# Nanobody designs against phosphoribosylaminoimidazole carboxylase

Target sequence: MTKVVIIMGSKSDFEFADKIVKTLKDFGIHYELRIASAHKTPEKVLEILREYEKGNENLVYITIAGRSNALSGMVDANTRYPVIACPLYSEKFSGIDIFSSLRMPSGVAPLVILEPESAALAAAKILSLKDQKLGEKVSEYQRKMKDKLEREDEELRKG

Starting nanobody, numbered sequentially like the target: QVQLQESGGGLVQPGGSLRLSCAASGSTFIVIYMGWYRQAPGKQRELVAAINIVGKTKYADSVKGRFTISRDNAKNTVYLQMNSLKPEDTAVYYCTAEYGRGEGLYWGQGTQVTVSS

Structure prediction before any mutation:
Amino acid sequence: MTKVVIIMGSKSDFEFADKIVKTLKDFGIHYELRIASAHKTPEKVLEILREYEKGNENLVYITIAGRSNALSGMVDANTRYPVIACPLYSEKFSGIDIFSSLRMPSGVAPLVILEPESAALAAAKILSLKDQKLGEKVSEYQRKMKDKLEREDEELRKG
Amino acid sequence: QVQLQESGGGLVQPGGSLRLSCAASGSTFIVIYMGWYRQAPGKQRELVAAINIVGKTKYADSVKGRFTISRDNAKNTVYLQMNSLKPEDTAVYYCTAEYGRGEGLYWGQGTQVTVSS
């Protein structure tokens, strides 16, 4: 079963996560939303991972946590599935909090994608390696973007 | 199985008020959206109001200022307070819910709202 599991650090991250969800829906990817904090509910994070380890899935995790991001590294270290960190921007740190998502210890390797719609696209590309129909949707998405630019260029030349 | 149980419909005079409620049950997944659609005879079903898990709302233009949607996350219950009702609001009102697992909208059976003098 092809799916994305999105883990939000808190319910307040829902509006950010929803941008990911909307893009996943456009690709027809089954998704599940979960809430768990690496700092506040670490046992719940591990319980969630064990739930999905019971299946034989074509699966990608997307984690949403900003500031001192412990979630993506904890998830990545405890699953065989790919992990994409999609950390929220924090103005309080002038953006340098991103390094908490980038600087991982040896043996811990989450991917990092900053834009939520792009995180969904990255997940779609990874999952398409085992899902040919999804690969066709990714190619169609790319073709639509190219067509839009060509139409805009034509409109500009005419106007 | 997911069940949506609606209540509160009925007959009311123009200018009157009704309060619809709907409780969602049968799933352990979080309810990320709840809302109300309506369908008048011979018309397509249309969104009336929706509310997400953090309380952000959306309304059809035709009901803004007159209808208020709210939800109780602990009870998985959504409410629609309908004030200043007009004959044009007459329709079957359907409760909807979306769970955080990508299965689309679940639908209630509908409750009739009739605004007539």

All structures and outcomes here were computed from models of the binding interface, not measured.

## 1. N52T, I53F, E103R

In the binder's CDR2, N52 touched target F14 and hydrogen-bonded to E15, while I53 lay against K11 and F14. E103, in CDR3, had no consistent contact. With these mutations applied, predicted binding was reduced, and the starting design remained the parent sequence.

F53 traded target F14 for I35, and R103 found no partner. T52 lost the bond to E15, as did binder K56 its salt bridge, so weaker anchoring there may have contributed.

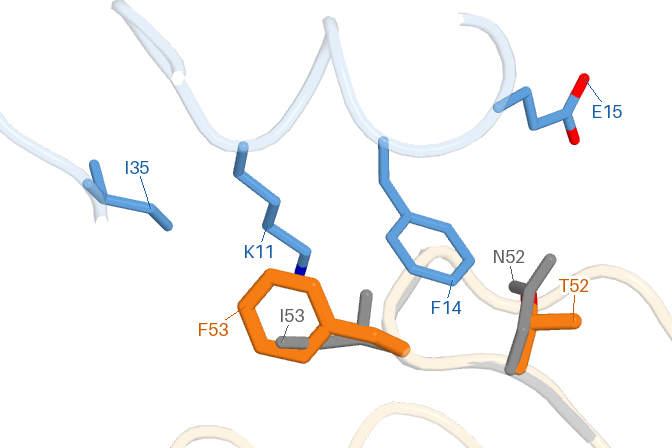
I53F and N52T near target K11, F14, E15 and I35, with old side chains gray, new ones orange and target residues blue. Here and below, any dashes link polar atoms that lie close in one sampled model; the discussion ignores those that don't recur across predictions.

## 2. I53L, V54I, K58N

Binder I53 touched target K11 and F14, V54 touched K11 and E15, and K58 had no regular partner. The computed outcome against the parent sequence was about flat, so nothing was carried forward.

L53 kept both contacts, I54 kept only E15, and N58 stayed unengaged. CDR2 apparently tolerated these conservative aliphatic swaps.

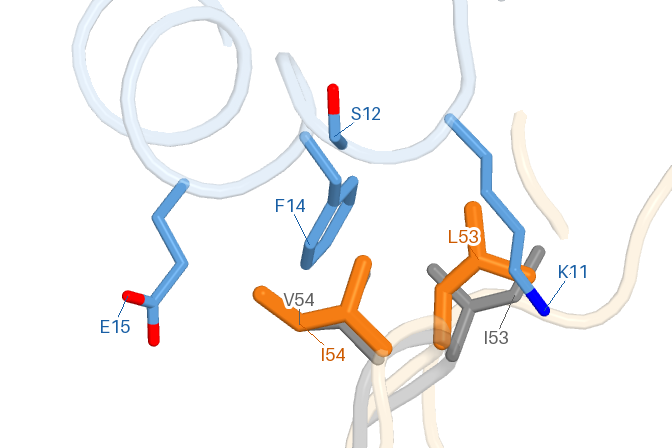
V54I and I53L beside target K11, S12, F14 and E15.

## 3. N52Y, R101M

Binder N52 engaged target F14 and E15, and R101, in CDR3, made a backbone hydrogen bond with H30. The comparison predicted far worse binding, and both mutations were dropped.

No reliable pose emerged. Tyrosine may have crowded the helix carrying F14 and E15, but its effect could not be separated from that of R101M.

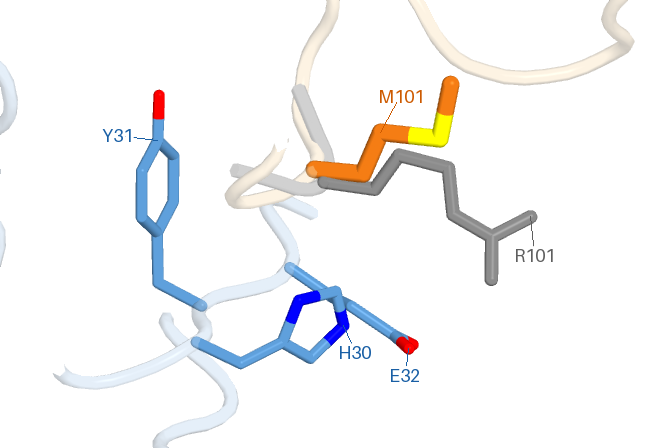
R101M near target H30, Y31 and E32.

## 4. Y33R, I53F

Binder Y33, in CDR1, rested on target F14 and D18 and hydrogen-bonded to D18; I53 touched K11 and F14. With both mutations, binding was presumably enhanced, and this became the parent sequence.

R33 formed a salt bridge with D18, despite the like charges of target K22 and K25 nearby. F53 covered K11, F14 and I35, while binder V54 gained F14 and R101 packed against E32. Charge pairing and broader packing were both plausible causes, although I53F had not been enough in design 1.

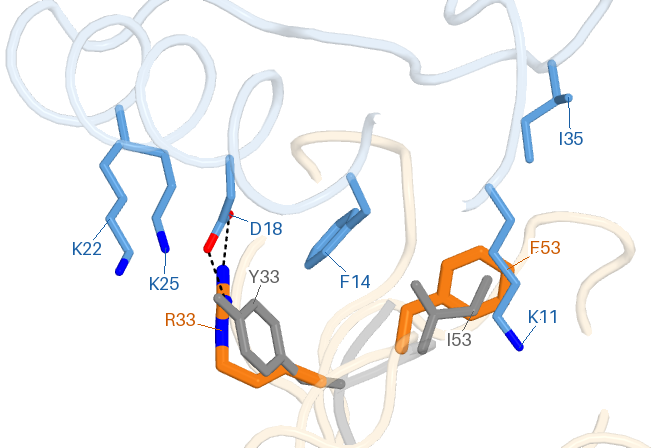
Y33R and I53F with target K11, F14, D18, K22, K25 and I35.

## 5. F53L, R101P

Binder F53 lay against target K11, F14 and I35, and R101 formed a salt bridge with E32. The computed result was strongly negative for binding, leaving the parent sequence unchanged.

The complex could not be placed with confidence. Leucine at 53 had been tolerated in design 2, making proline the likelier culprit: it removed a charge and restricted the backbone beside a target strand.

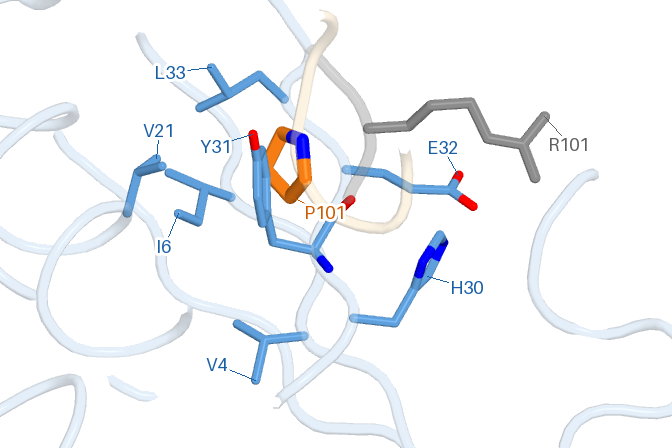
R101P near target H30, Y31, E32 and L33.

## 6. I32F

Binder I32, in CDR1, sat against target F14 and L33. Relative to the parent sequence, modelled binding was far worse, and isoleucine stayed.

This mutation alone left the pose uncertain. Phenylalanine is also hydrophobic, so the problem was probably its size or shape.

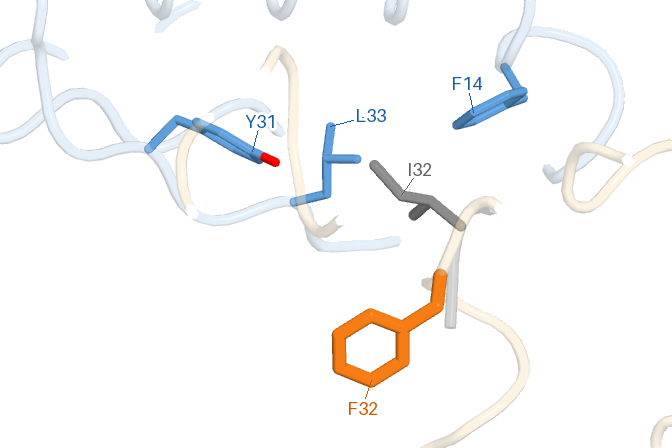
I32F beside target F14, Y31 and L33.

## 7. R33K, F53S

Binder R33 paired with target D18, and F53 covered K11, F14 and I35. With these mutations applied, expected binding fell steeply, and neither was kept.

There was no dependable pose. Serine offers little packing surface, and lysine cannot match arginine's two-pronged bonding to a carboxylate; either could have mattered.

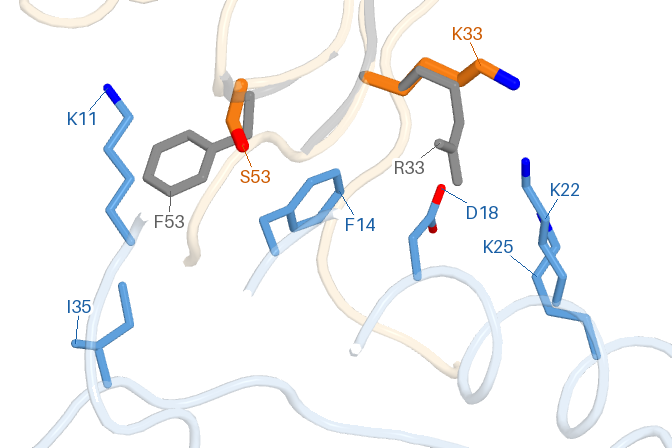
R33K and F53S with target K11, F14, D18, K22, K25 and I35.

## 8. G100S, E103R, G104E

In CDR3, G100 hydrogen-bonded backbone to backbone with target L33, E103 grazed H30, and G104 had no consistent contact. The computed outcome was positive for binding, and all three entered the parent sequence.

S100 preserved the backbone bond, and E104 only brushed target K25. R103 lay along target G28, I29 and H30 and hydrogen-bonded to the G28 backbone. Binder I32 gained target Y31, while F29 lost E32 and E98 lost its bond to Y31. R103 was the most visible addition, but it was never tested alone and had not engaged in design 1.

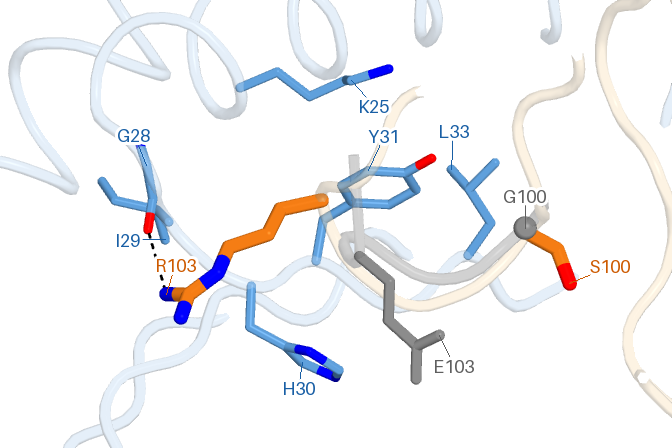
E103R and G100S with target K25, G28, I29, H30, Y31 and L33.

## 9. N52Y, G102M

Binder N52 contacted target F14 and E15, and G102 shared a backbone hydrogen bond with Y31. The comparison predicted much weaker binding, so the parent sequence stood.

As in design 3, a design containing Y52 had no credible pose. That suggested limited room at 52, although replacing the flexible glycine could also have hurt.

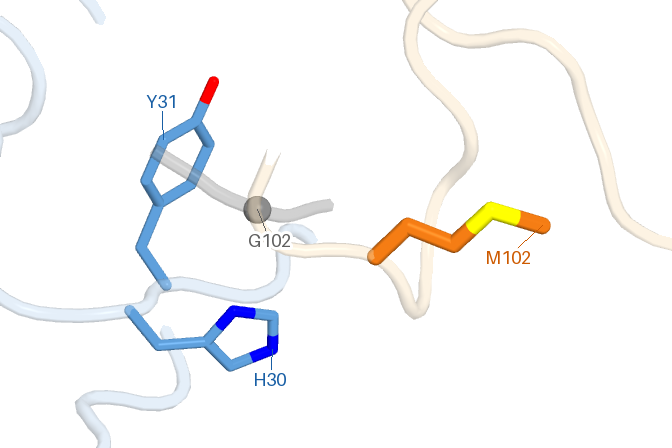
G102M beside target H30 and Y31.

## 10. I32Y, K56R

Binder I32 touched target F14, Y31 and L33, while K56, in CDR2, formed a salt bridge with E15. With both applied, binding was presumably much reduced, and they were discarded.

The pose was unresolved. K56R preserved the charge, whereas I32Y echoed design 6, making the aromatic ring the stronger suspect.

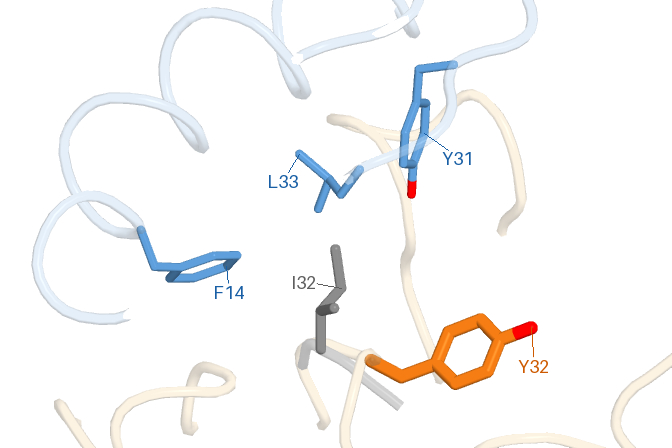
I32Y beside target F14, Y31 and L33.

## 11. S100R, G102L

Binder S100 and G102 paired through their backbones with target L33 and Y31, respectively. The computed outcome was sharply negative, and the parent sequence was retained.

No trustworthy pose was found. Two larger side chains may have kept CDR3 from lying along the target strand.

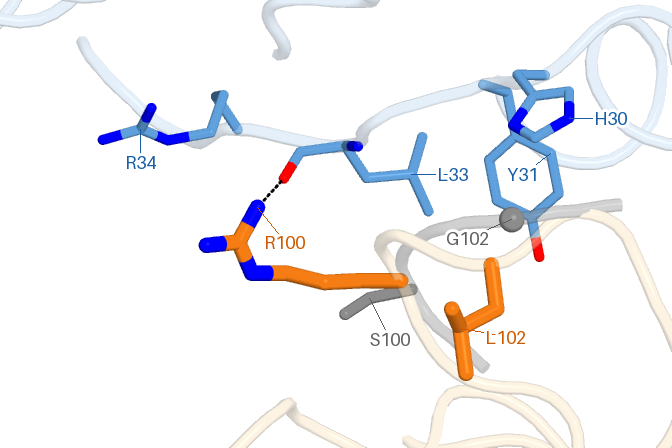
S100R and G102L near target H30, Y31, L33 and R34.

## 12. S100D, R101K

Binder S100 made the backbone bond to target L33, and R101 packed and paired with E32. Against the parent sequence, predicted binding was worse, so neither mutation was adopted.

D100 and K101 preserved those interactions. Binder R33 came near the like charge of target K25, but the contacts offered no clear explanation.

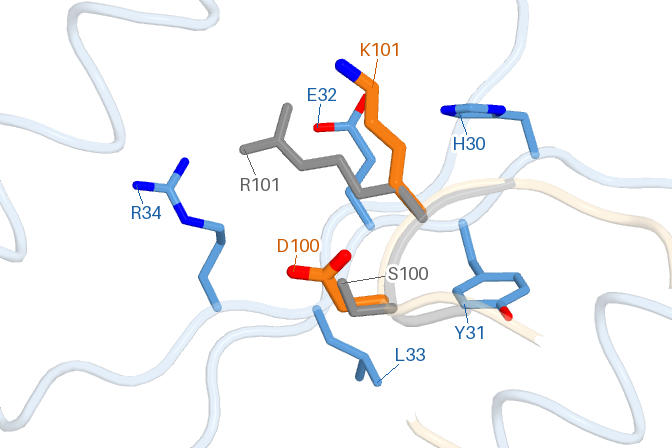
S100D and R101K along target H30, Y31, E32, L33 and R34.

## 13. R33Y, F53L, S100G

Binder R33 paired with target D18, F53 now touched K11 and F14, and S100 bonded to the L33 backbone. With these mutations applied, expected binding dropped substantially, and the parent sequence stayed.

Y33 regained its original contacts with F14 and D18, while L53 and G100 kept their predecessors' partners. The D18 salt bridge disappeared, along with packing by binder I32 on Y31, V54 on F14 and K56 on E15. New contacts from binder F29 and I30 apparently did not compensate. This supported the pair from design 4 without isolating either member.

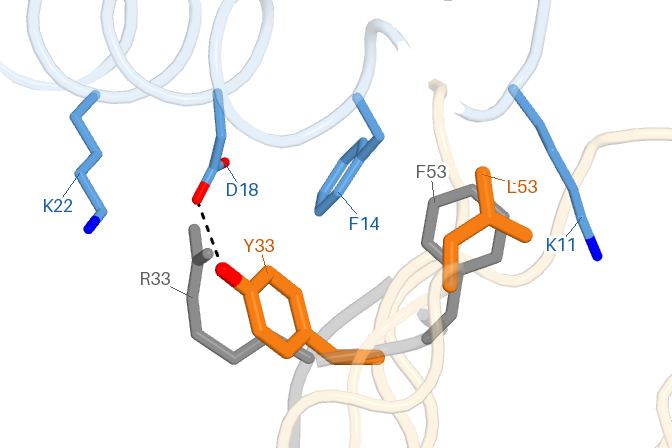
R33Y and F53L with target K11, F14, D18 and K22.

## 14. I32R

Binder I32 sat against target F14, Y31 and L33. The computed effect of arginine was strongly negative for binding, and it was not kept.

The model gave no secure pose. A long, charged side chain probably fitted poorly into this hydrophobic patch.

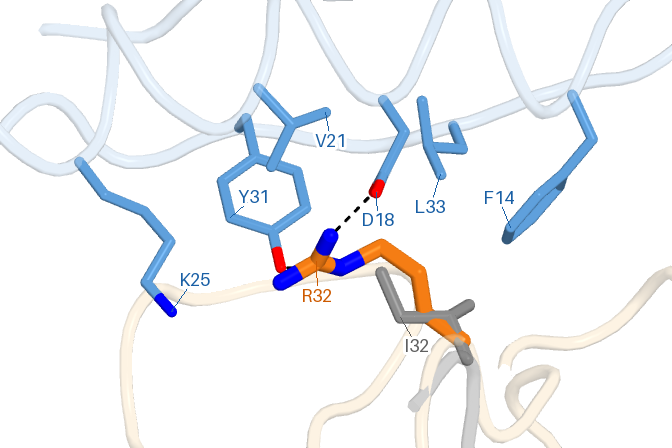
I32R amid target F14, D18, V21, K25, Y31 and L33.

## 15. L105T

Binder L105, in CDR3, made only marginal contact with target K25. Compared with the parent sequence, predicted binding was better, and the mutation was carried forward.

T105 hydrogen-bonded to K25. The gain belonged to this mutation alone, probably because a hydroxyl can accept a bond from lysine's amino group, which leucine's side chain cannot.

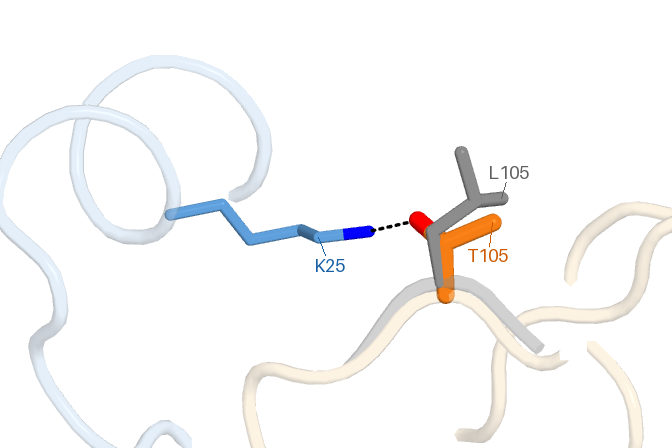
L105T beside target K25.

## 16. G102F

Binder G102 was hydrogen-bonded through its backbone to target Y31. With G102F applied, binding was presumably reduced, and glycine was retained.

F102 kept that bond and showed a further backbone bond with Y31, so lost contacts at this position did not explain the result. The loop may have needed glycine's flexibility.

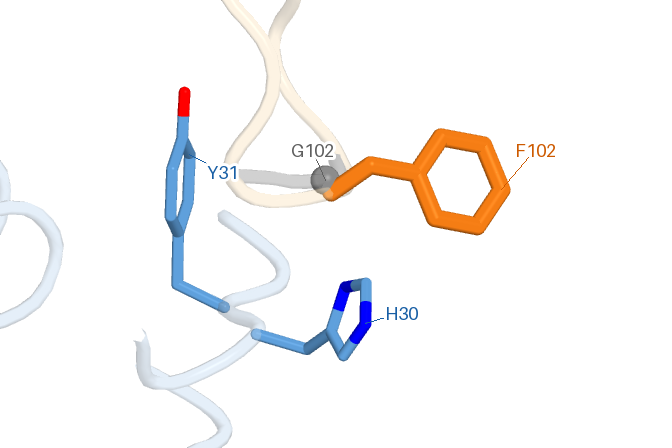
G102F beside target H30 and Y31.

## What the predictions favored

Design 15 was the best overall, carrying Y33R, I53F, G100S, E103R, G104E and L105T. Its predicted binding was far better than the starting nanobody's, with a confidently modelled interface.

Final sequence: QVQLQESGGGLVQPGGSLRLSCAASGSTFIVIRMGWYRQAPGKQRELVAAINFVGKTKYADSVKGRFTISRDNAKNTVYLQMNSLKPEDTAVYYCTAEYSRGRETYWGQGTQVTVSS

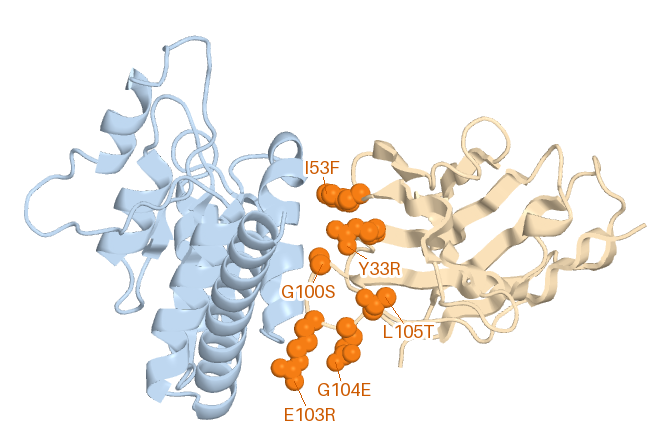
The final complex, with the target pale blue, the binder pale orange and mutated side chains as orange spheres.

Around target F14, the predictions favored hydrophobic packing: isoleucine at binder 32, also touching Y31 and L33, with F53 and V54 also covering K11. The target helix's acids were met by binder R33 at D18 and by N52 and K56 at E15, while target K25 took a salt bridge from E98 and a hydrogen bond from T105.

Along the target strand, they favored small residues at binder 100 and 102, bonding through their backbones to L33 and Y31. Between them, binder R101 paired with target E32, and R103 reached the G28–H30 loop.

The clearest substitutions to avoid were phenylalanine or arginine at binder 32 and phenylalanine at 102, each unfavorable alone. Tyrosine at 32 or 52, serine at 53 and proline at 101 were also suspect, though tested only alongside other mutations.